A binder at this site on a Mycobacteriaceae ANTAR domain-containing protein faces a mostly helical surface where aromatic and aliphatic side chains lie among charged and polar ones. Covering nonpolar groups releases water favorably, whereas covering polar groups carries a cost unless they find new partners. The binder is an antibody Fv, numbered sequentially along each chain. All structures and effects on binding described here are computed rather than measured.

Target sequence: MTLTLAGADQASRKTPATSTTDTERLQREVAQLRDKLAGQPVIEQAKGMLMQTFGLSSEQAFDVLRVLSQDSNVRLRRVACCVVDYWTRCGPRPDFDAAAEFLQTLRTGLRATVGDH

Starting design: VH: QVQLVQSGAEVKKPGSSVKVSCKASGGNFLNYAISWVRQAPGQGLEWMGGIIIILGLTNYAQKFQGRVTITADESTSTAYMELSSLRSEDTAVYYCARAMAYKSPSSGRYKYTMSIWGQGTTVTVSS VL: QSALTQPASVSASPGQSITISCTGTSSDVRNLKYVSWYQQHPGKAPKLLIFDVSKRPSGVSHRFSGSKSGNTASLTISGLQAEDEADYYCSSSGSGGDKVFGTGTKVTVL

This is the structural model for those sequences.
């Protein structure tokens, strides 16, 4: 994303109304970008765990997180946190039964979290 | 309602391969686990293997290891079972079934049961 | 490999009760973990009747009940009706998560 600020050379003069409106828009845009960046590390950690455990591509691992997020109506970053937390405690295992337990445990726990709100 | 519709009957020669399809409707296909079970004429049910769709993770019965391949195509909501190096003993009806997870109260663990079955596909292997 | 053993056939008159046994014959299925039962009419796909030893899916008649004692699981059909004439299979989880089916029991309503 290209963030366009009045450059340092042009920081001296803007009309108050135009400057205020542009500043508010840019501030919201920066906040949104910073929020996305703050969530990226844990998402990449969860993807890495899925990729290593199940031999998934980066895209497939992201799809697992996306489907879990959509099914539970929980933010992607939160799903990623739950994946990392689960496997930190339980250790990832690639066998069929362990995979079934992982998916169902997350689905049930994520849905309960939404119900608490 | 979840439904599984399988491909039609096939007649095959020994040594060839067969690929049976299982198209799902209803629900979210990526959340399915699909099992494959066959039944030779006059015989009982025999589990062949299964797949957890979202993970692409397969589990094959030892008897079929090396001859069976189970896959899924997300874009068409279809699972496939391919059996190679066919013999006359492979003549059977082949079923797909959606595995439903449940939490066992006695163990606290999640397990699968085959709750919804396709109509079956007859495969005949003859010279 | 491992098999669950069932009687080949069982018969009774309408209104009576029958019990079908399912016995694990190897170490893989010795404790009959997570037993399910399936009904299959001729030419039809199997239908789930019982899972986790004794649980009935919604829509399955109370006439079907399941239990387990030691290395033997049992399916009981009470109030036998003509439509109960079918083949019945137990299943259990083997080692490694494989499913194992029983040998099957033909129920005949006299």
């Amino acid at each position: 994303m290209t963030l366009t600020l009045a450059g340092a050379d042009q920081a001296s003069r803007k009309t108050p109304a135009t400057s205020t409106t542009d500043t508010e828009r840019l501030q919201r845009e920066v906040a949104q970008l910073r929020d996305k960046l703050a969530g990226q590390p844990v998402i990449e950690q969860a993807k890495g765990m899925l990729m290593q455990t199940f031999g998934l591509s980066s895209e497939q691992a992201f799809d697992v997180l996306r489907v879990l997020s959509q099914d539970s109506n929980v933010r992607l970053r939160r799903v990623a946190c739950c994946v990392v937390d689960y496997w930190t405690r339980c250790g990832p295992r690639p066998d069929f039964d362990a995979a079934a337990e992982f998916l169902q445990t997350l689905r049930t726990g994520l849905r309960a979290t939404v119900g608490d709100h | 309602q979840v439904q599984l519709v399988q491909s039609g009957a096939e007649v095959k020669k020994p040594g060839s391969s067969v690929k049976v399809s299982c198209k799902a409707s209803g629900g979210n296909f990526l959340n399915y686990a699909i099992s494959w079970v066959r039944q030779a004429p006059g015989q009982g049910l025999e589990w062949m293997g299964g797949i957890i769709i979202i993970l692409g993770l397969t589990n094959y019965a030892q008897k079929f290891q090396g001859r069976v391949t189970i896959t899924a195509d997300e874009s068409t909501s279809t699972a496939y079972m391919e059996l190679s190096s066919l013999r006359s003993e492979d003549t059977a009806v082949y079923y797909c079934a959606r595995a439903m997870a449940y939490k066992s109260p006695s163990s606290g663990r999640y397990k699968y049961t085959m709750s919804i079955w396709g109509q079956g596909t007859t495969v005949t292997v003859s010279s | 490999q491992s098999a669950l053993t069932q009687p080949a056939s069982v018969s009774a008159s309408p209104g009576q009760s029958i019990t079908i046994s399912c016995t694990g014959t190897s170490s893989d299925v010795r404790n009959l973990k997570y037993v399910s039962w399936y009904q299959q009419h001729p030419g039809k796909a199997p239908k789930l009747l019982i899972f986790d030893v004794s649980k009935r899916p919604s829509g399955v008649s109370h006439r079907f009940s399941g239990s387990k004692s030691g290395n033997t699981a049992s399916l009981t059909i009470s109030g036998l009706q003509a439509e109960d004439e079918a083949d019945y299979y137990c299943s259990s989880s083997g080692s490694g998560g494989d499913k194992v089916f029983g040998t099957g029991t033909k129920v005949t309503v006299l």

Round 1 puts leucine in place of heavy Ala99 in CDR-H3, and predicted affinity rises. Alanine makes no consistent contact with the target, whereas leucine reaches target Phe96, plausibly burying more of its ring. This variant becomes the current lead.

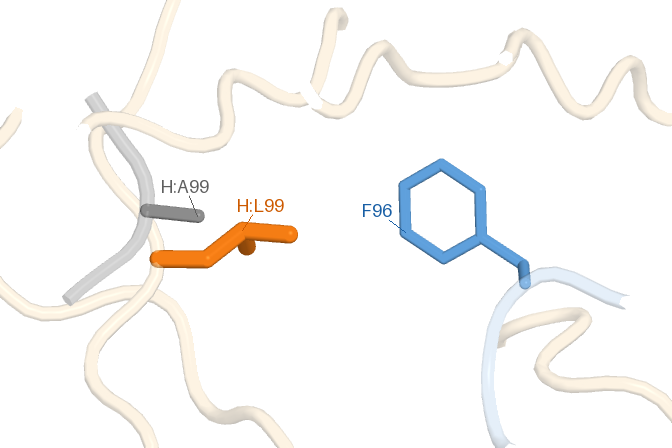
Leucine in place of heavy Ala99 near target Phe96, with the old side chain gray, the new one orange and the target blue. The close-ups each come from a single predicted structure, whose polar contacts are dashed; some don't hold up in repeat predictions, and the text doesn't count them.

Round 2 combines tyrosine in place of heavy Asn31 in CDR-H1 with methionine in place of heavy Leu99, and predicted affinity is lower. Asparagine hydrogen-bonds to target Asp71 and Arg107; tyrosine adds packing against target Leu68 and Asp71 but loses the bond to Arg107. Methionine still meets target Phe96. The lost bond may matter, although neither replacement is isolated, and both are dropped.

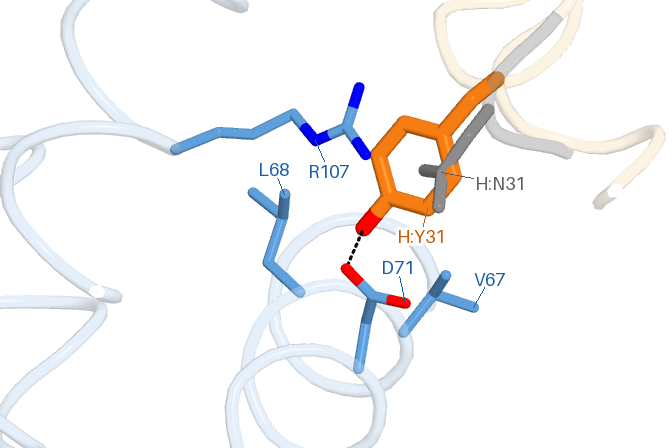
Tyrosine in place of heavy Asn31, with target Val67, Leu68, Asp71 and Arg107.

In round 3, aspartate in place of heavy Asn59 in CDR-H2 is computed to be unfavorable. Both side chains rest against target Phe96, but a salt bridge between heavy Lys111 and target Asp97 disappears. A negative charge may be poorly suited beside an aromatic ring and its acidic neighbor. Asparagine stays.

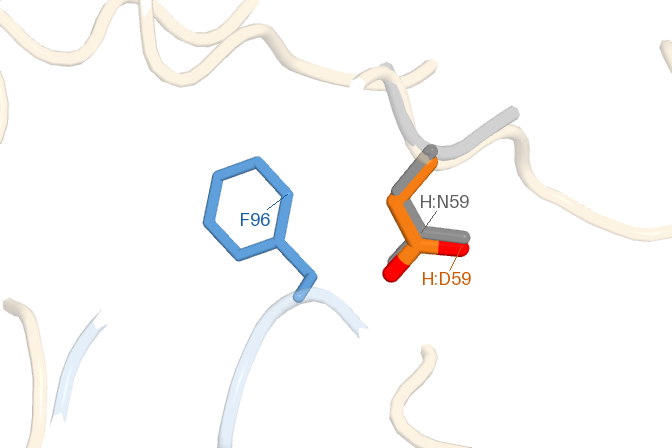
Aspartate in place of heavy Asn59, beside target Phe96.

Round 4 puts phenylalanine in place of heavy Ile51 in CDR-H2, and predicted affinity is essentially unchanged. Either residue only grazes target Phe96, so the ring appears to add little useful surface. The current lead keeps isoleucine.

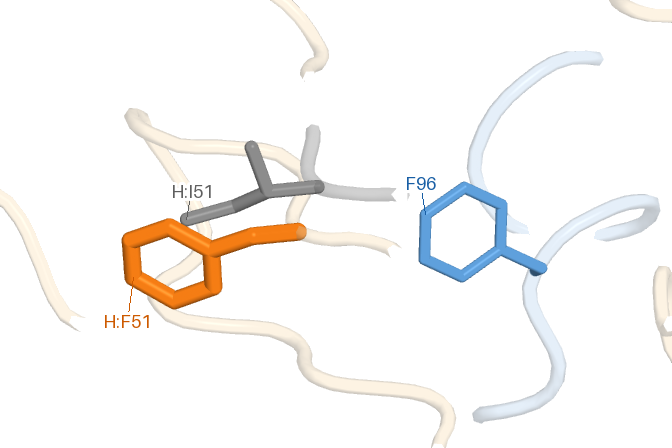
Phenylalanine in place of heavy Ile51, with target Phe96.

In round 5, with glutamate in place of heavy Gly50 in CDR-H2, predicted affinity falls sharply. Glycine lies just within reach of target Phe96, and the variant cannot be placed reliably on the target. Crowding or burial of a charge could be responsible. Glycine is retained.

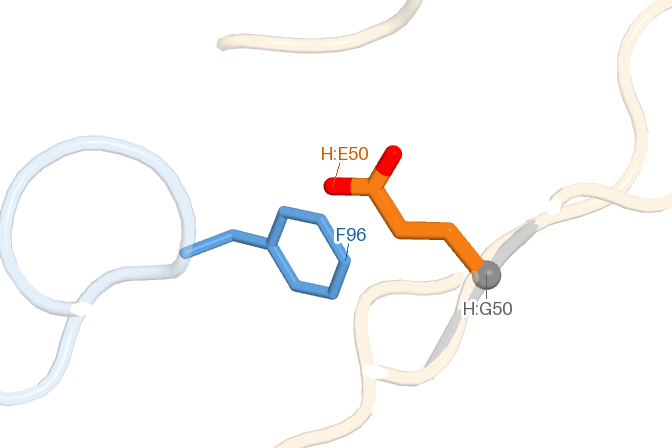
Glutamate in place of heavy Gly50, laid onto the earlier design's pose near target Phe96.

Round 6 introduces tyrosine in place of heavy Leu57 in CDR-H2, and predicted affinity is much lower. Leucine fits against target Pro94, Asp95 and Phe96, where a loop meets a helix. The variant has no dependable binding geometry, perhaps because this corner cannot accommodate a larger, rigid ring, and it is set aside.

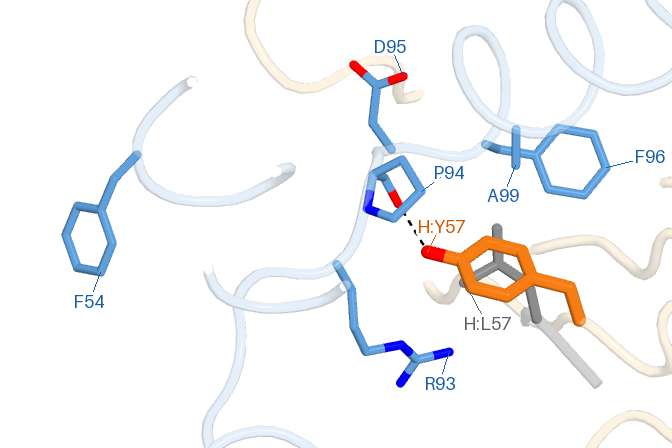
Tyrosine in place of heavy Leu57, with target Phe54, Pro94, Asp95 and Phe96.

In round 7, isoleucine in place of heavy Gly50, together with leucine in place of heavy Tyr112 in CDR-H3, is computed to be strongly unfavorable. In the current lead, the glycine skims target Phe96 and the tyrosine covers target Phe96 and Ala100; the variant's contacts are uncertain. Added bulk at one position or lost aromatic surface at the other could account for this, and neither replacement is kept.

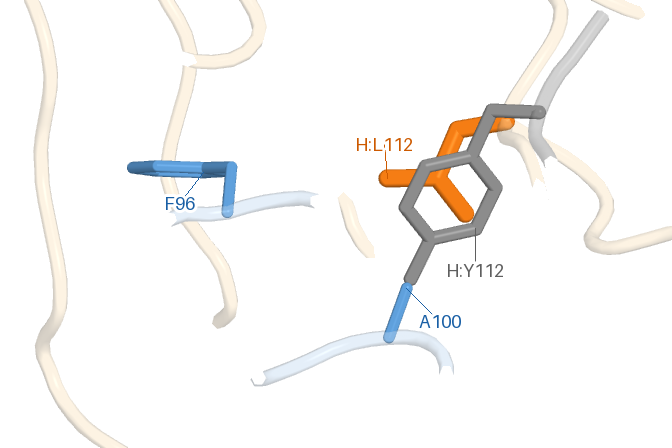
Leucine in place of heavy Tyr112, near target Phe96 and Ala100.

Round 8 pairs asparagine in place of heavy Ile54 in CDR-H2 with phenylalanine in place of heavy Leu99, and predicted affinity falls steeply. Isoleucine occupies a nonpolar patch formed by target Val64, Val67 and Leu103, while leucine meets target Phe96. No reliable complex emerges, and the pair is discarded. An amide probably suits that patch poorly, but this round cannot separate the two effects.

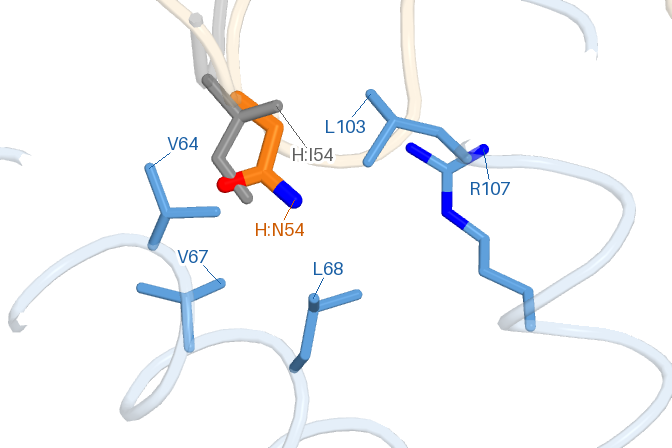
Asparagine in place of heavy Ile54, among target Val64, Val67 and Leu103.

In round 9, with isoleucine in place of heavy Leu55 in CDR-H2, predicted affinity is far lower. Leucine nestles against target Phe54 and Leu103, whereas the variant's placement is unresolved. Because the residues are isomers, shape is the likely issue: isoleucine branches closer to the backbone. Leucine remains.

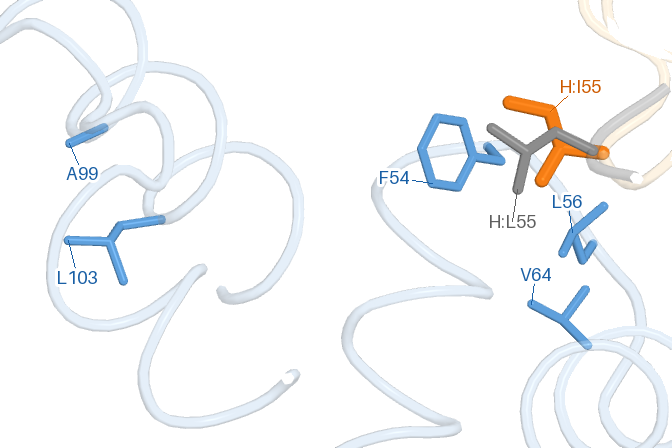
Isoleucine in place of heavy Leu55, with target Phe54, Leu56, Val64 and Leu103.

Round 10 tests arginine in place of heavy Tyr112, which is computed to be highly unfavorable. Arginine keeps the contact with target Ala100, loses that with target Phe96 and approaches target Arg107, suggesting charge repulsion. Heavy Ile54 and Leu57 also lose some packing. Gains elsewhere, including a salt bridge from heavy Arg109 to target Glu101, apparently do not compensate, and tyrosine stays.

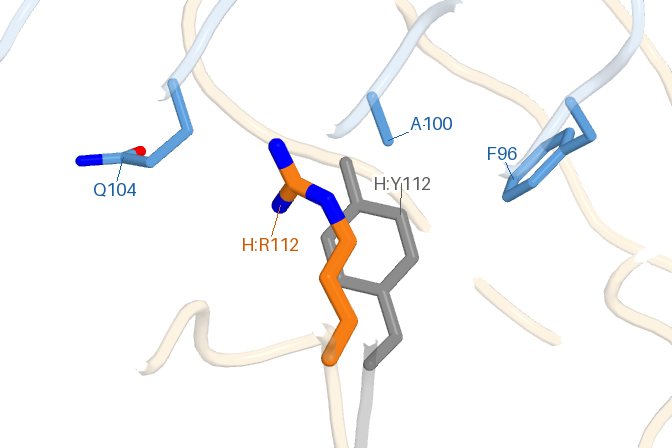
Arginine in place of heavy Tyr112, with target Phe96, Ala100 and Gln104.

Round 11 puts tyrosine in place of heavy Ile52 and glutamate in place of heavy Ile54, both in CDR-H2, and predicted affinity falls greatly. Heavy Ile52 lies against target Phe96 and heavy Ile54 against the aliphatic patch; the rejected variant yields no trustworthy contacts. As in round 8, a polar group replaces a nonpolar anchor, although the bulky tyrosine may also contribute.

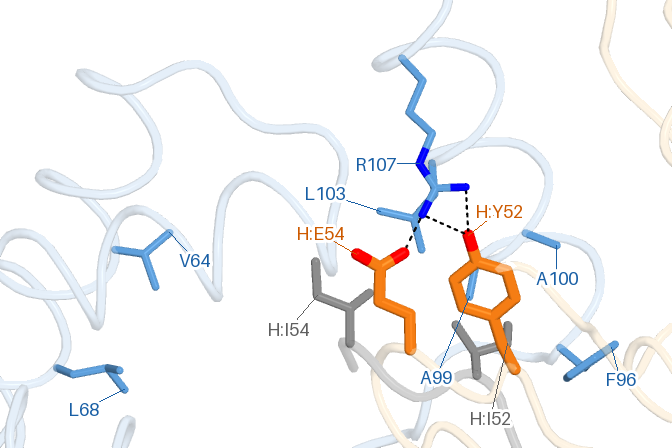
Tyrosine in place of heavy Ile52 and glutamate in place of heavy Ile54, with target Val64, Phe96 and Leu103.

In round 12, with threonine in place of heavy Asn28 in CDR-H1 and alanine in place of heavy Leu99, predicted affinity is much lower. Asparagine and threonine both merely brush target Asp71, while alanine gives up the packing against target Phe96. Round 1 points to the lost leucine as a likely contributor, without excluding an effect of threonine. The current lead stands.

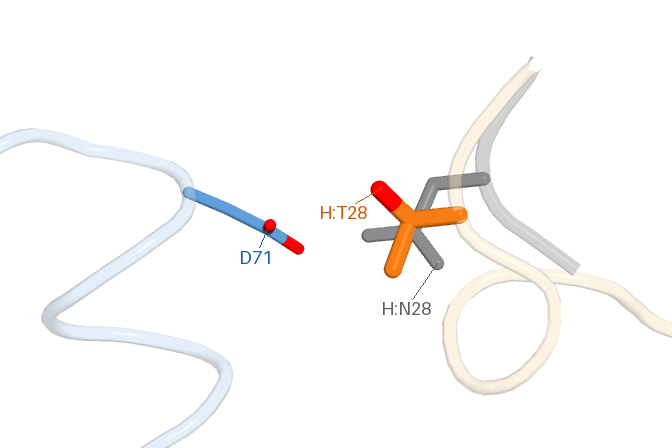
Threonine in place of heavy Asn28, near target Asp71.

Round 13 combines phenylalanine in place of heavy Leu99 with tyrosine in place of heavy Lys111 in CDR-H3, and predicted affinity holds about level. Phenylalanine preserves the contact with target Phe96, while tyrosine forfeits the salt bridge to target Asp97. Both may be tolerated, or their effects may cancel; neither is adopted. The result casts further suspicion on the asparagine of round 8.

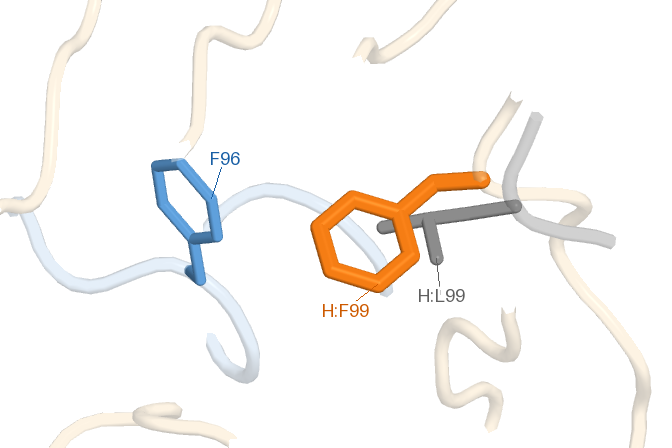
Phenylalanine in place of heavy Leu99, beside target Phe96.

Round 14 brings arginine in place of heavy Leu30 in CDR-H1 and isoleucine in place of light Ser93 in CDR-L3, and predicted affinity is higher. Leucine scarcely reaches target Val67, whereas arginine lies against it, presumably through its long aliphatic stem. Light position 93 has no persistent target contact before or after, though an indirect effect is possible. Credit cannot be divided, and both enter the current lead.

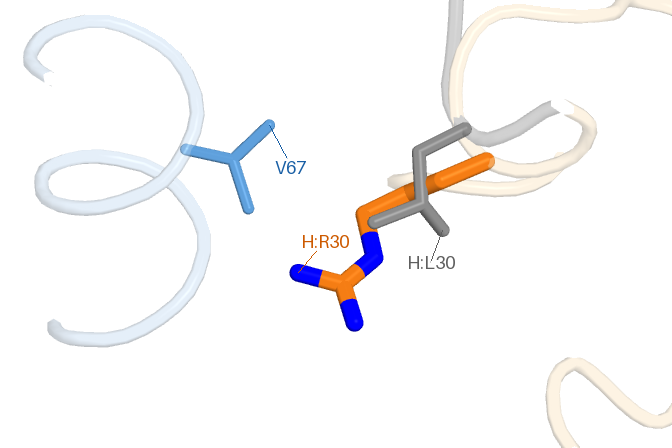
Arginine in place of heavy Leu30, with target Val67.

In round 15, leucine in place of heavy Ile52 is computed to be roughly neutral. Both isomers contact target Phe96, Ala99 and Ala100, suggesting some latitude in shape. Gains and losses elsewhere may offset each other: heavy Arg109 pairs with target Glu101, for example, while heavy Tyr112 leaves target Phe96. Isoleucine is kept.

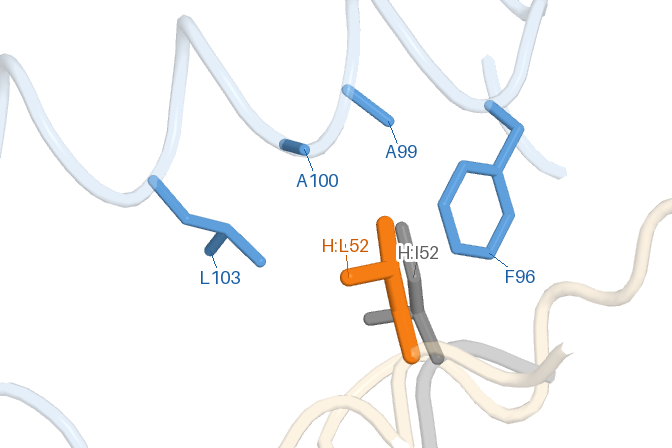
Leucine in place of heavy Ile52, with target Phe96, Ala99, Ala100 and Leu103.

Round 16 puts leucine in place of heavy Ala33 in CDR-H1, and predicted affinity rises. Alanine has no stable contact and leucine only skims target Ala100, so direct packing explains little. Elsewhere, heavy Arg109 gains a salt bridge to target Glu101, and heavy Tyr110 trades its backbone hydrogen bond to that glutamate for packing against target Thr105. Heavy Leu55 and Leu99 lose their packing with target Val64 and Phe96, respectively. Leucine may help settle the loops, although similar shifts bring no gain in round 15. The replacement joins the current lead.

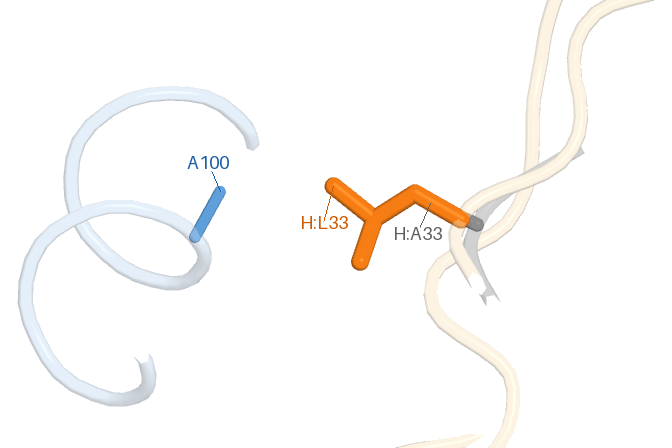
Leucine in place of heavy Ala33, near target Ala100.

In round 17, with asparagine in place of heavy Thr58 in CDR-H2, predicted affinity is about the same. Both residues make only marginal contact with target Phe96, consistent with a peripheral role. Threonine is retained.

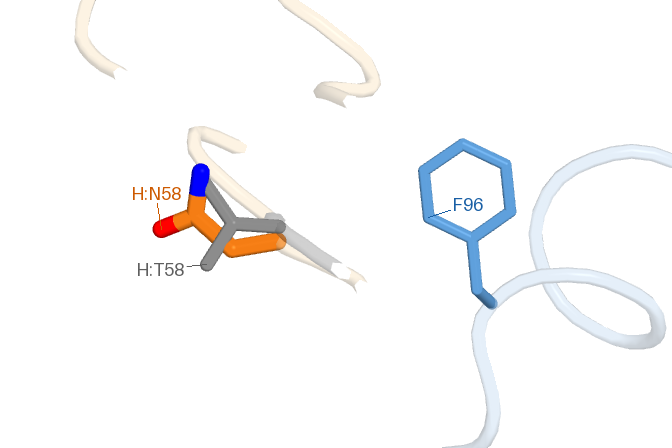
Asparagine in place of heavy Thr58, with target Phe96.

The best design overall is that of round 16, carrying heavy Arg30, Leu33 and Leu99 and light Ile93. Its predicted affinity is far higher than that of the starting design, and its interface is modelled with confidence.

Final design: VH: QVQLVQSGAEVKKPGSSVKVSCKASGGNFRNYLISWVRQAPGQGLEWMGGIIIILGLTNYAQKFQGRVTITADESTSTAYMELSSLRSEDTAVYYCARLMAYKSPSSGRYKYTMSIWGQGTTVTVSS VL: QSALTQPASVSASPGQSITISCTGTSSDVRNLKYVSWYQQHPGKAPKLLIFDVSKRPSGVSHRFSGSKSGNTASLTISGLQAEDEADYYCSSIGSGGDKVFGTGTKVTVL

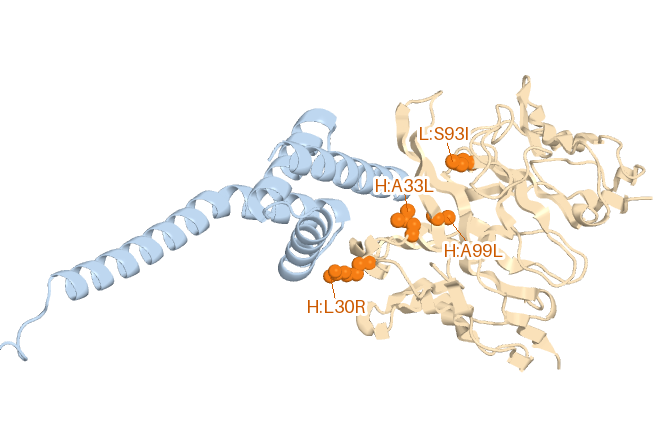
The whole final complex, with the target pale blue, the binder pale orange and side chains that differ from the start as orange spheres.

The predictions favor a nonpolar core supplied by CDR-H2: heavy Ile52, or leucine there, over target Phe96, Ala99 and Ala100; heavy Ile54 on target Val64, Val67 and Leu103; and heavy Leu55 and Leu57 against target Phe54. Beside this core, they favor neutral heavy Asn59 on target Phe96 and aromatic heavy Tyr112 on target Ala100. Leucine is preferred to alanine at heavy positions 33 and 99, although neither packs firmly against the target in the final model.

At the rim, the favored design offers polar partners: heavy Asn28 and Asn31 for target Asp71, heavy Asn31 for target Arg107, heavy Arg109 for target Glu101, and heavy Tyr110 for target Thr108. Heavy Arg30 and light Ile93 are supported only as a pair. The predictions argue against acidic residues at heavy positions 50 and 59, arginine at heavy 112, isoleucine at heavy 55, tyrosine at heavy 57 and, on the weaker evidence of paired replacements, polar side chains at heavy 54.